Q: A methionine near the end of the chain marks one edge of this site on a polyketide cyclase/dehydrase from Nocardiaceae. The target is: MATPITVEQSRAIPIARRQAFDVTLPIPLTAIFSRRYALLPPIKQVRGQDGIWSRVGQSRTVVTTDGGTMRELLTVVDAPHSFSYRLSDITGPMRPLVDSIDGTWEFVPHGTGTMITWRWTLHSRALGALVMPLITSMWRGYARQALELLSAQLLMPESTEHTPD

The starting nanobody is: QVQLQESGGGLVQAGGSLRLSCAASGNTRDFRNAGWYRQAPGKEREFVAAIFVLGATNYADSVKGRFTISRDNAKNTVYLQMNSLKPEDTAVYYCASISGEYWGQGTQVTVSS

Structure prediction before any mutation:
């Protein structure tokens, strides 16, 4: 049976951890997963979410622009440190490659700001194990883009952006 | 610190409309992601609607299609347009930050049948 593969991407953001956590957890997925990276599609929509994404046990269906779907279950909420979820019932192009994915977002103090880490552990099917290095390489680029968009959501205007002289 | 002040509540007949306002003052950057919650007598406070800094919105299923959340950044004000009101919408409505750190005093909405 294939060994799970873990991949992560991080970004330091000059914002307090509580604020970073409180915005990231409930943020609509389409707000930060709006760009394609290589073969990885943006998110088209979310179905079946009842209310704000905030409580362990909530589930929703994530639909990607290539027609793939995944069921997401919120499994851990440890404010302001981390939250975790599971993606299962995967359809579309990823179905033959990946059985399930465990995801985690971590928020660690970093200077006066926060290091935000997004991590996936992929439980691959046999065919997927052969191409996992390619999938994880693309995922790291995809995650870098997502963290850039999240940073835009989290940043506040700074008066120093127009430094005198 | 952010101070939140709701207004626009009142008594309205079923099928009617109301527009709630939430004016924010103080350090308004802490109110970039805002929401409306409501609490009926004897019930727990429940989520109604949220608006995020880049304009994305989310709604409780019970109000989808009837309520619209919006924001005027120039006035630091968040709005809740409530249409097709039902007696079940009767509650005290609270404006709050998504973090739950700041809450308004609440405004009463009463929908008569």
């Amino acid at each position: 049976m294939a060994t799970p593969i873990t991949v992560e991407q991080s970004r330091a953001i000059p914002i307090a951890r509580r604020q970073a956590f409180d915005v990231t957890l409930p943020i609509p997925l389409t707000a930060i997963f709006s760009r394609r990276y290589a073969l990885l599609p943006p998110i088209k929509q979310v179905r079946g979410q009842d209310g704000i994404w905030s409580r362990v046990g909530q589930s929703r269906t994530v639909v990607t622009t290539d027609g793939g779907t995944m069921r997401e279950l919120l499994t851990v909420v440890d404010a302001p440190h981390s939250f975790s979820y599971r993606l299962s019932d995967i359809t579309g192009p990823m179905r033959p490659l990946v059985d399930s994915i465990d995801g985690t977002w971590e928020f660690v103090p970093h200077g006066t700001g926060t290091m935000i880490t997004w991590r996936w552990t992929l439980h691959s099917r046999a065919l997927g194990a052969l191409v996992m290095p390619l999938i994880t390489s693309m995922w790291r680029g995809y995650a870098r883009q997502a963290l850039e968009l999240l940073s835009a959501q989290l940043l506040m205007p700074e008066s120093t952006e127009h430094t005198p002289d | 610190q952010v101070q939140l002040q709701e207004s626009g509540g009142g008594l309205v007949q079923a099928g009617g409309s109301l527009r709630l306002s939430c004016a924010a003052s103080g350090n308004t950057r802490d109110f970039r992601n805002a929401g409306w919650y409501r609490q009926a007598p004897g019930k727990e406070r429940e989520f109604v609607a949220a608006i995020f800094v880049l304009g994305a919105t989310n709604y409780a299923d019970s109000v989808k299609g009837r309520f619209t959340i919006s924001r005027d950044n120039a006035k630091n004000t968040v709005y809740l347009q409530m249409n097709s009101l039902k007696p079940e919408d009767t509650a005290v409505y609270y404006c709050a930050s998504i973090s739950g750190e700041y809450w308004g005093q609440g405004t009463q909405v009463t929908v008569s049948s």

How do they meet?

A: Numbering runs sequentially along each chain, with no antibody scheme. The binder's CDR1 lies against that methionine, target M156, while CDR2 covers the target's P26 to P28 loop and Q153, and CDR3 reaches target D22 and I52. All structures and effects here are computed predictions, plausible but not verified by measurement. Each candidate is compared with the reference, the best design so far.

Q: What does R29->Y do in CDR1?

A: It is predicted to impair binding. The arginine rests against target M156, whereas the tyrosine candidate cannot be placed reliably, so contacts offer no explanation.

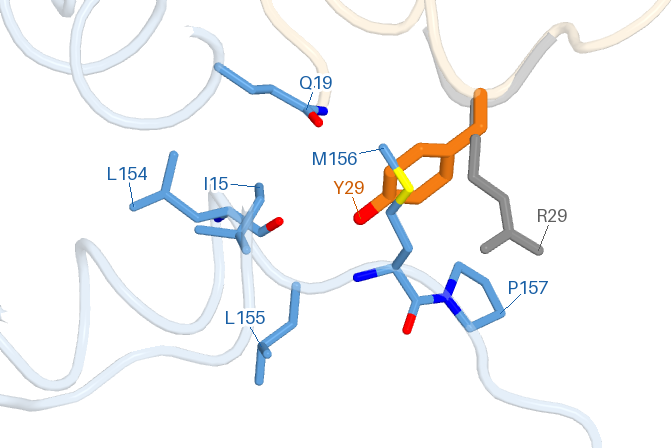
R29->Y overlaid on the earlier pose near target I15, L154 and M156, with the old side chain gray, the new one orange and target residues blue. In every panel, a dashed line is a polar contact in that particular model; some don't hold up in repeat predictions, and the text doesn't count them.

Q: And F52->Y in CDR2?

A: The modelled interaction gets weaker. The phenylalanine covers target P26, I27 and P28; with tyrosine, the pose is uncertain. This nonpolar patch may offer the added hydroxyl no partner.

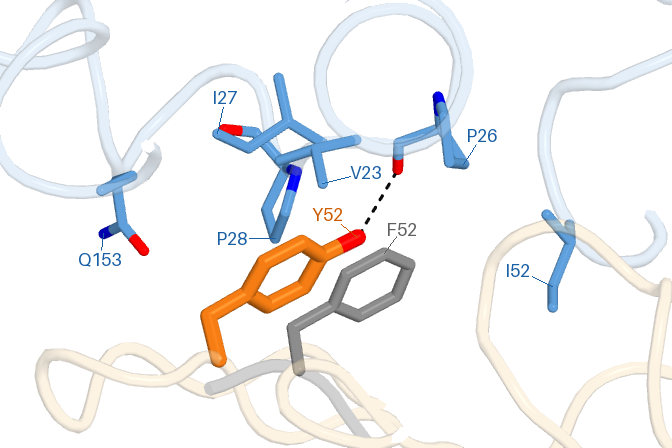
F52->Y beside target P26, I27 and P28.

Q: What about V53->N with N58->Q, both in CDR2?

A: Predicted binding improves, and both mutations enter the reference. The pose shifts, and binder position 53 trades a nonpolar contact with target Q153 for hydrogen bonds to the backbone of Q153 and M156. Binder position 58 loses its hydrogen bond to the target's G51 backbone and only grazes that area. An amide meeting exposed backbone could explain the gain, but neither mutation is isolated.

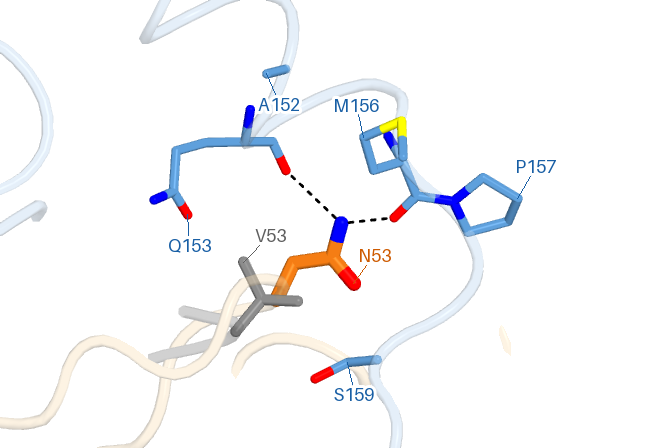
V53->N near target A152, Q153 and M156.

Q: How does R29->Y fare on this reference?

A: It comes out ahead in the prediction and is kept. Here the arginine has no lasting contact, while tyrosine lies against target I15 and M156 and hydrogen-bonds to the L154 backbone. The same mutation hurt earlier, so the CDR2 changes probably position the binder to use both ring and hydroxyl.

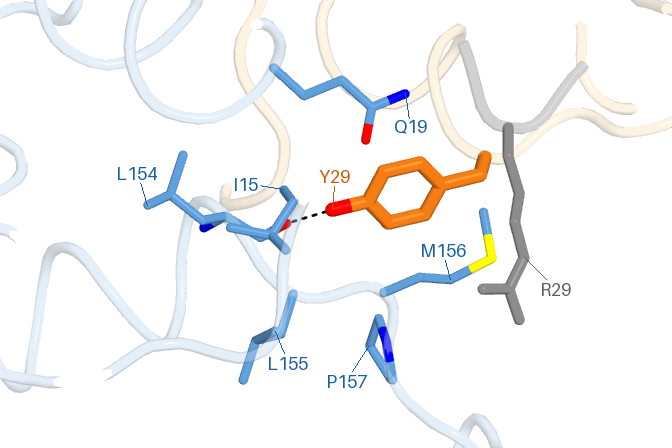
R29->Y among target I15, L154 and M156.

Q: What happens with I98->F in CDR3?

A: Predicted binding is greatly reduced. The isoleucine just brushes target D22, P26 and I52, and phenylalanine leaves no dependable pose. Light contact need not mean there is room for a ring.

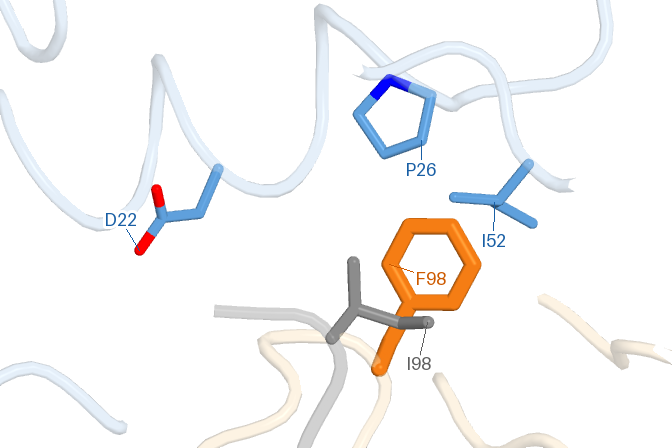
I98->F near target D22, P26 and I52.

Q: And Y29->R with R32->N in CDR1?

A: The pair is predicted to destabilize the complex severely. Binder position 29 loses its hold on target I15, L154 and M156, while position 32 touches M156 with either side chain. Losing the tyrosine is the likelier cause, though both mutations may contribute.

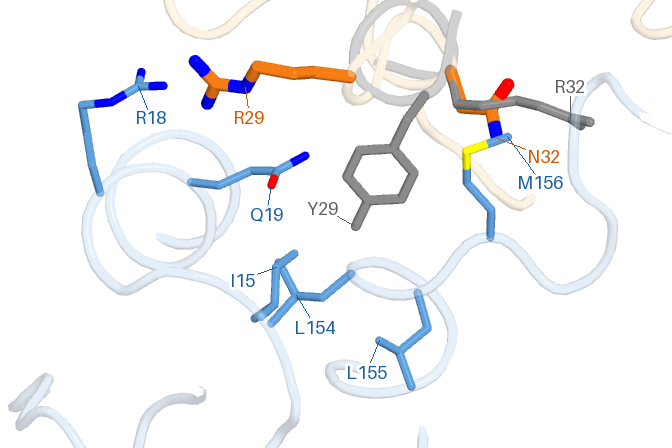
Y29->R and R32->N near target I15, L154 and M156.

Q: What does N53->G do in CDR2?

A: Predicted binding is essentially unchanged, so the reference stays. The asparagine hydrogen-bonds to the target backbone at A152, Q153 and L155; glycine only skims Q153 and M156. The pose shifts and binder D30 meets target Q19, which may compensate. Those hydrogen bonds appear dispensable.

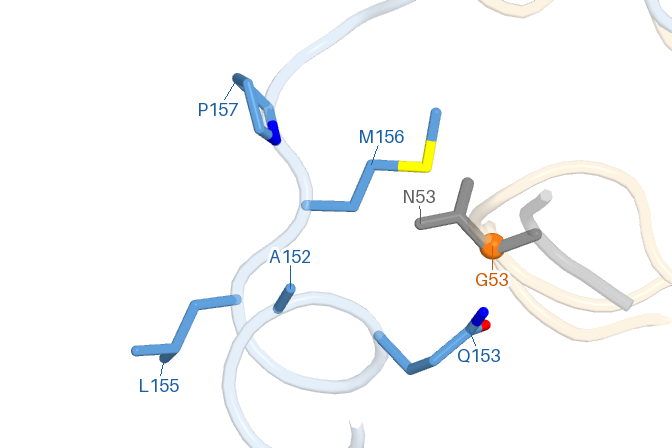
N53->G beside target A152, Q153 and L155.

Q: How about N33->K in CDR1?

A: This candidate falls far behind in the prediction. The asparagine sits against target V23, and with lysine the binder has no trustworthy placement. A long, charged side chain plausibly fits poorly against that valine.

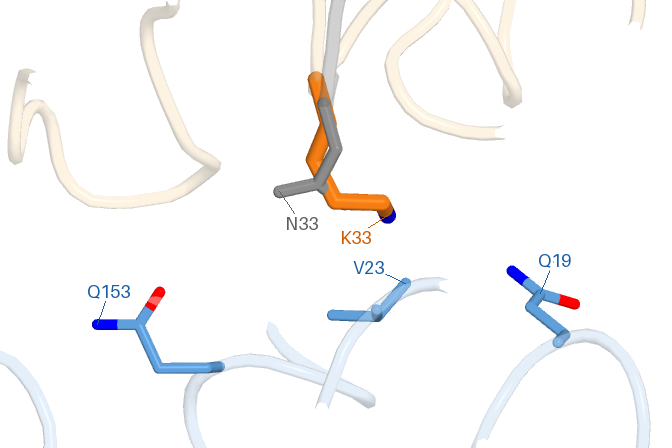
N33->K near target Q19, V23 and Q153.

Q: And L54->T in CDR2?

A: The modelled interaction gets much weaker. The leucine nestles against target A152 and Q153, and its backbone hydrogen-bonds to Q153. Threonine gives no clear pose; it may be too short and polar to cover this helix surface.

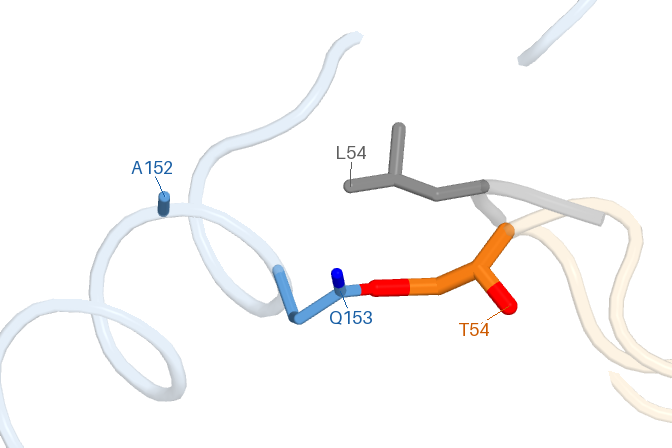
L54->T beside target A152 and Q153.

Q: What comes of N53->M, next door?

A: Predicted binding is reduced. Methionine exchanges the hydrogen bonds to the target backbone for contact with target M156. As the pose moves, binder L54 and I98 gain contacts, but binder Y29 leaves target M156, and binder N33 and F52 leave target V23. Since glycine is tolerated, bulk seems a likelier problem than lost hydrogen bonds.

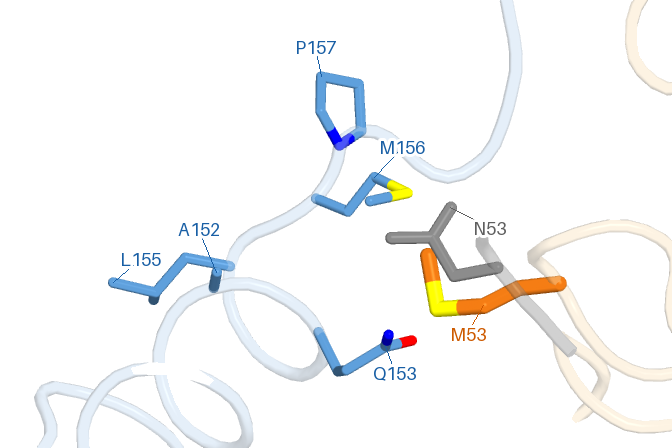
N53->M near target Q153, L155 and M156.

Q: What about Y29->I in CDR1 with A56->S in CDR2?

A: Together they are predicted to impair binding. Isoleucine keeps none of the tyrosine's contacts. Serine touches target P28 as alanine does, but binder L54 slips off target A152. The missing ring may matter most, although the effects cannot be separated.

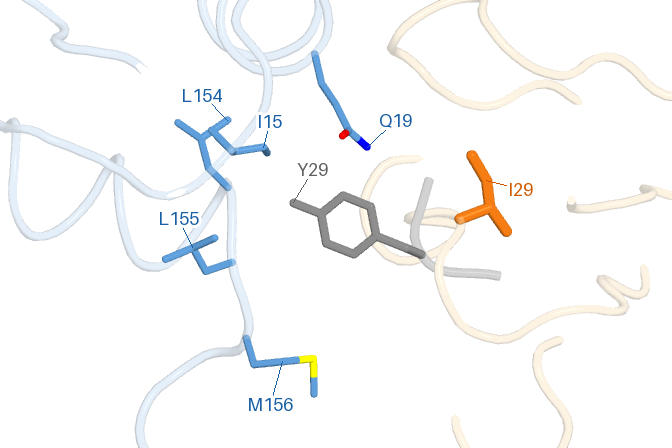
Y29->I near target I15, L154 and M156.

Q: And Y29->N with I98->L, in CDR1 and CDR3?

A: Predicted binding drops sharply. Asparagine retains target M156 but loses I15 and the hydrogen bond to L154. Leucine keeps only a faint touch on target I52, and binder A56 parts from target P28. Either mutation, or both, could be responsible.

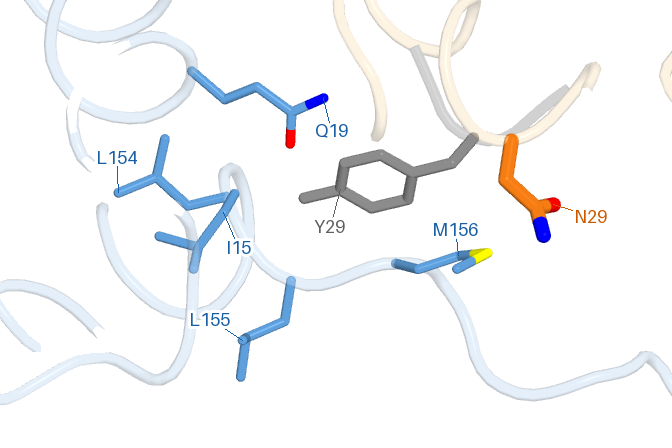
Y29->N beside target I15, L154 and M156.

Q: How does F52->Y fare on the present reference?

A: It is predicted to destabilize the complex strongly. Phenylalanine here contacts target V23 as well as P26 to P28, and tyrosine again leaves the pose unresolved. Losses in both backgrounds suggest that this patch disfavors the hydroxyl.

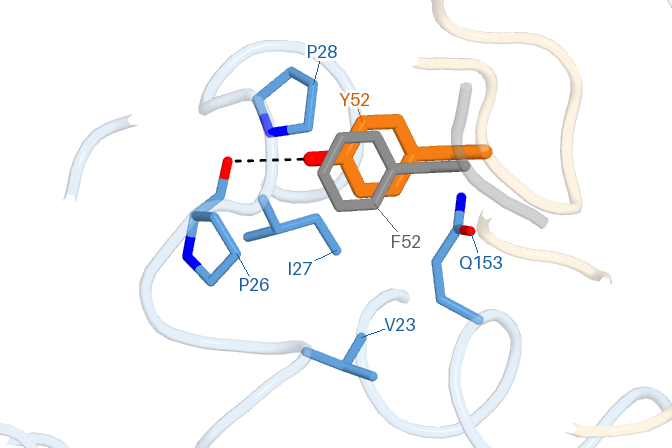
F52->Y near target V23, P26, I27 and P28.

Q: What does L54->F do in CDR2?

A: It comes out far behind in the prediction. The ring touches target I27 and Q153 instead of A152 and Q153, and the binder shifts. Binder Y29 gains a hydrogen bond to target Q19 but loses M156, while binder N33 and F52 lose target V23. Taken with threonine, this suggests that leucine's size and shape both matter.

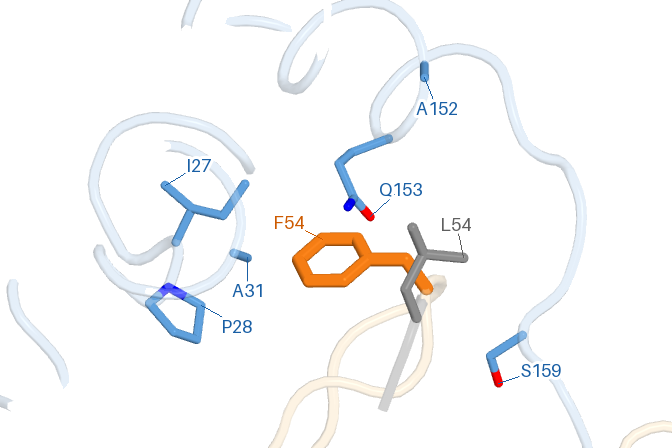
L54->F among target I27, A152 and Q153.

Q: And E101->R in CDR3?

A: The modelled interaction gets much stronger, making this the reference. Glutamate has no steady partner, whereas arginine forms a salt bridge with target D22 and lies along target R18 despite their like charge. In the shifted pose, binder D30 forms a salt bridge with R18, perhaps offsetting that repulsion, and binder I98 settles onto target P26 and I52. These gains apparently outweigh binder F52 leaving target V23, and binder N53 losing its hydrogen bond to target A152 and its packing against Q153.

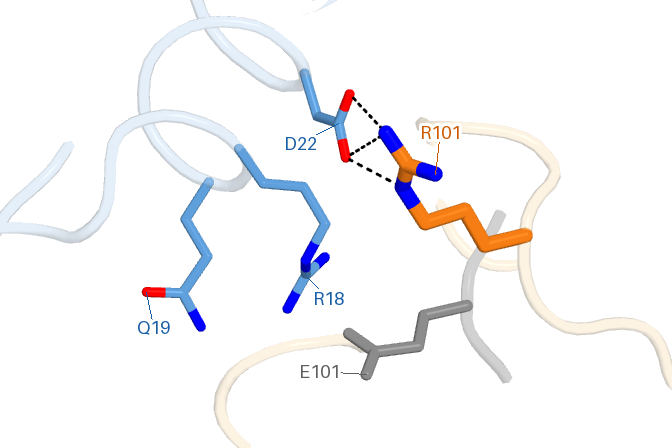
E101->R beside target R18, Q19 and D22.

Q: Which design is best overall?

A: The one carrying R29->Y, V53->N, N58->Q and E101->R. Its predicted binding is far better than the starting design's, and its interface is modelled with confidence. Its sequence is: QVQLQESGGGLVQAGGSLRLSCAASGNTYDFRNAGWYRQAPGKEREFVAAIFNLGATQYADSVKGRFTISRDNAKNTVYLQMNSLKPEDTAVYYCASISGRYWGQGTQVTVSS

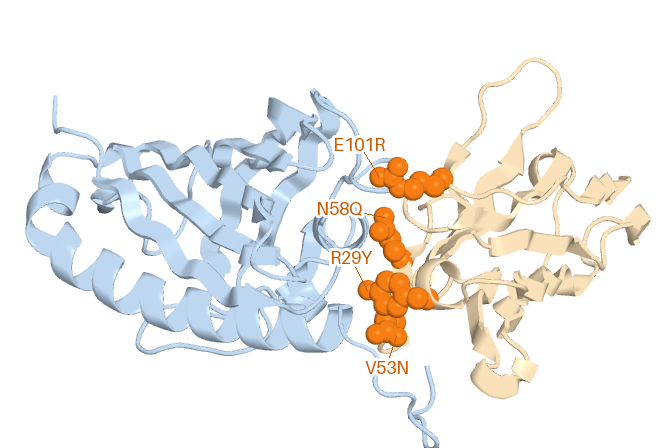
The final complex, with the target pale blue, the binder pale orange and side chains that differ from the start as orange spheres.

Q: What does this target want from a binder?

A: The predictions favor well-fitted nonpolar contacts flanked by complementary charges. On the binder, that means F52 over the target's P26 to P28 loop, L54 against target A152 and Q153, I98 and framework F47 on target I52, and compact N33 at target V23. Binder R101 and D30 pair with target D22 and R18, respectively. With binder N53 and Q58 present, Y29 supplies a ring for target I15 and M156 and a hydrogen bond to the L154 backbone. Binder position 53 accepts asparagine or glycine better than methionine.

The predictions argue against a hydroxyl on the ring at binder position 52, lysine at 33, threonine at 54 and phenylalanine at 54 or 98. Extra bulk can gain a local contact while shifting the binder away from others.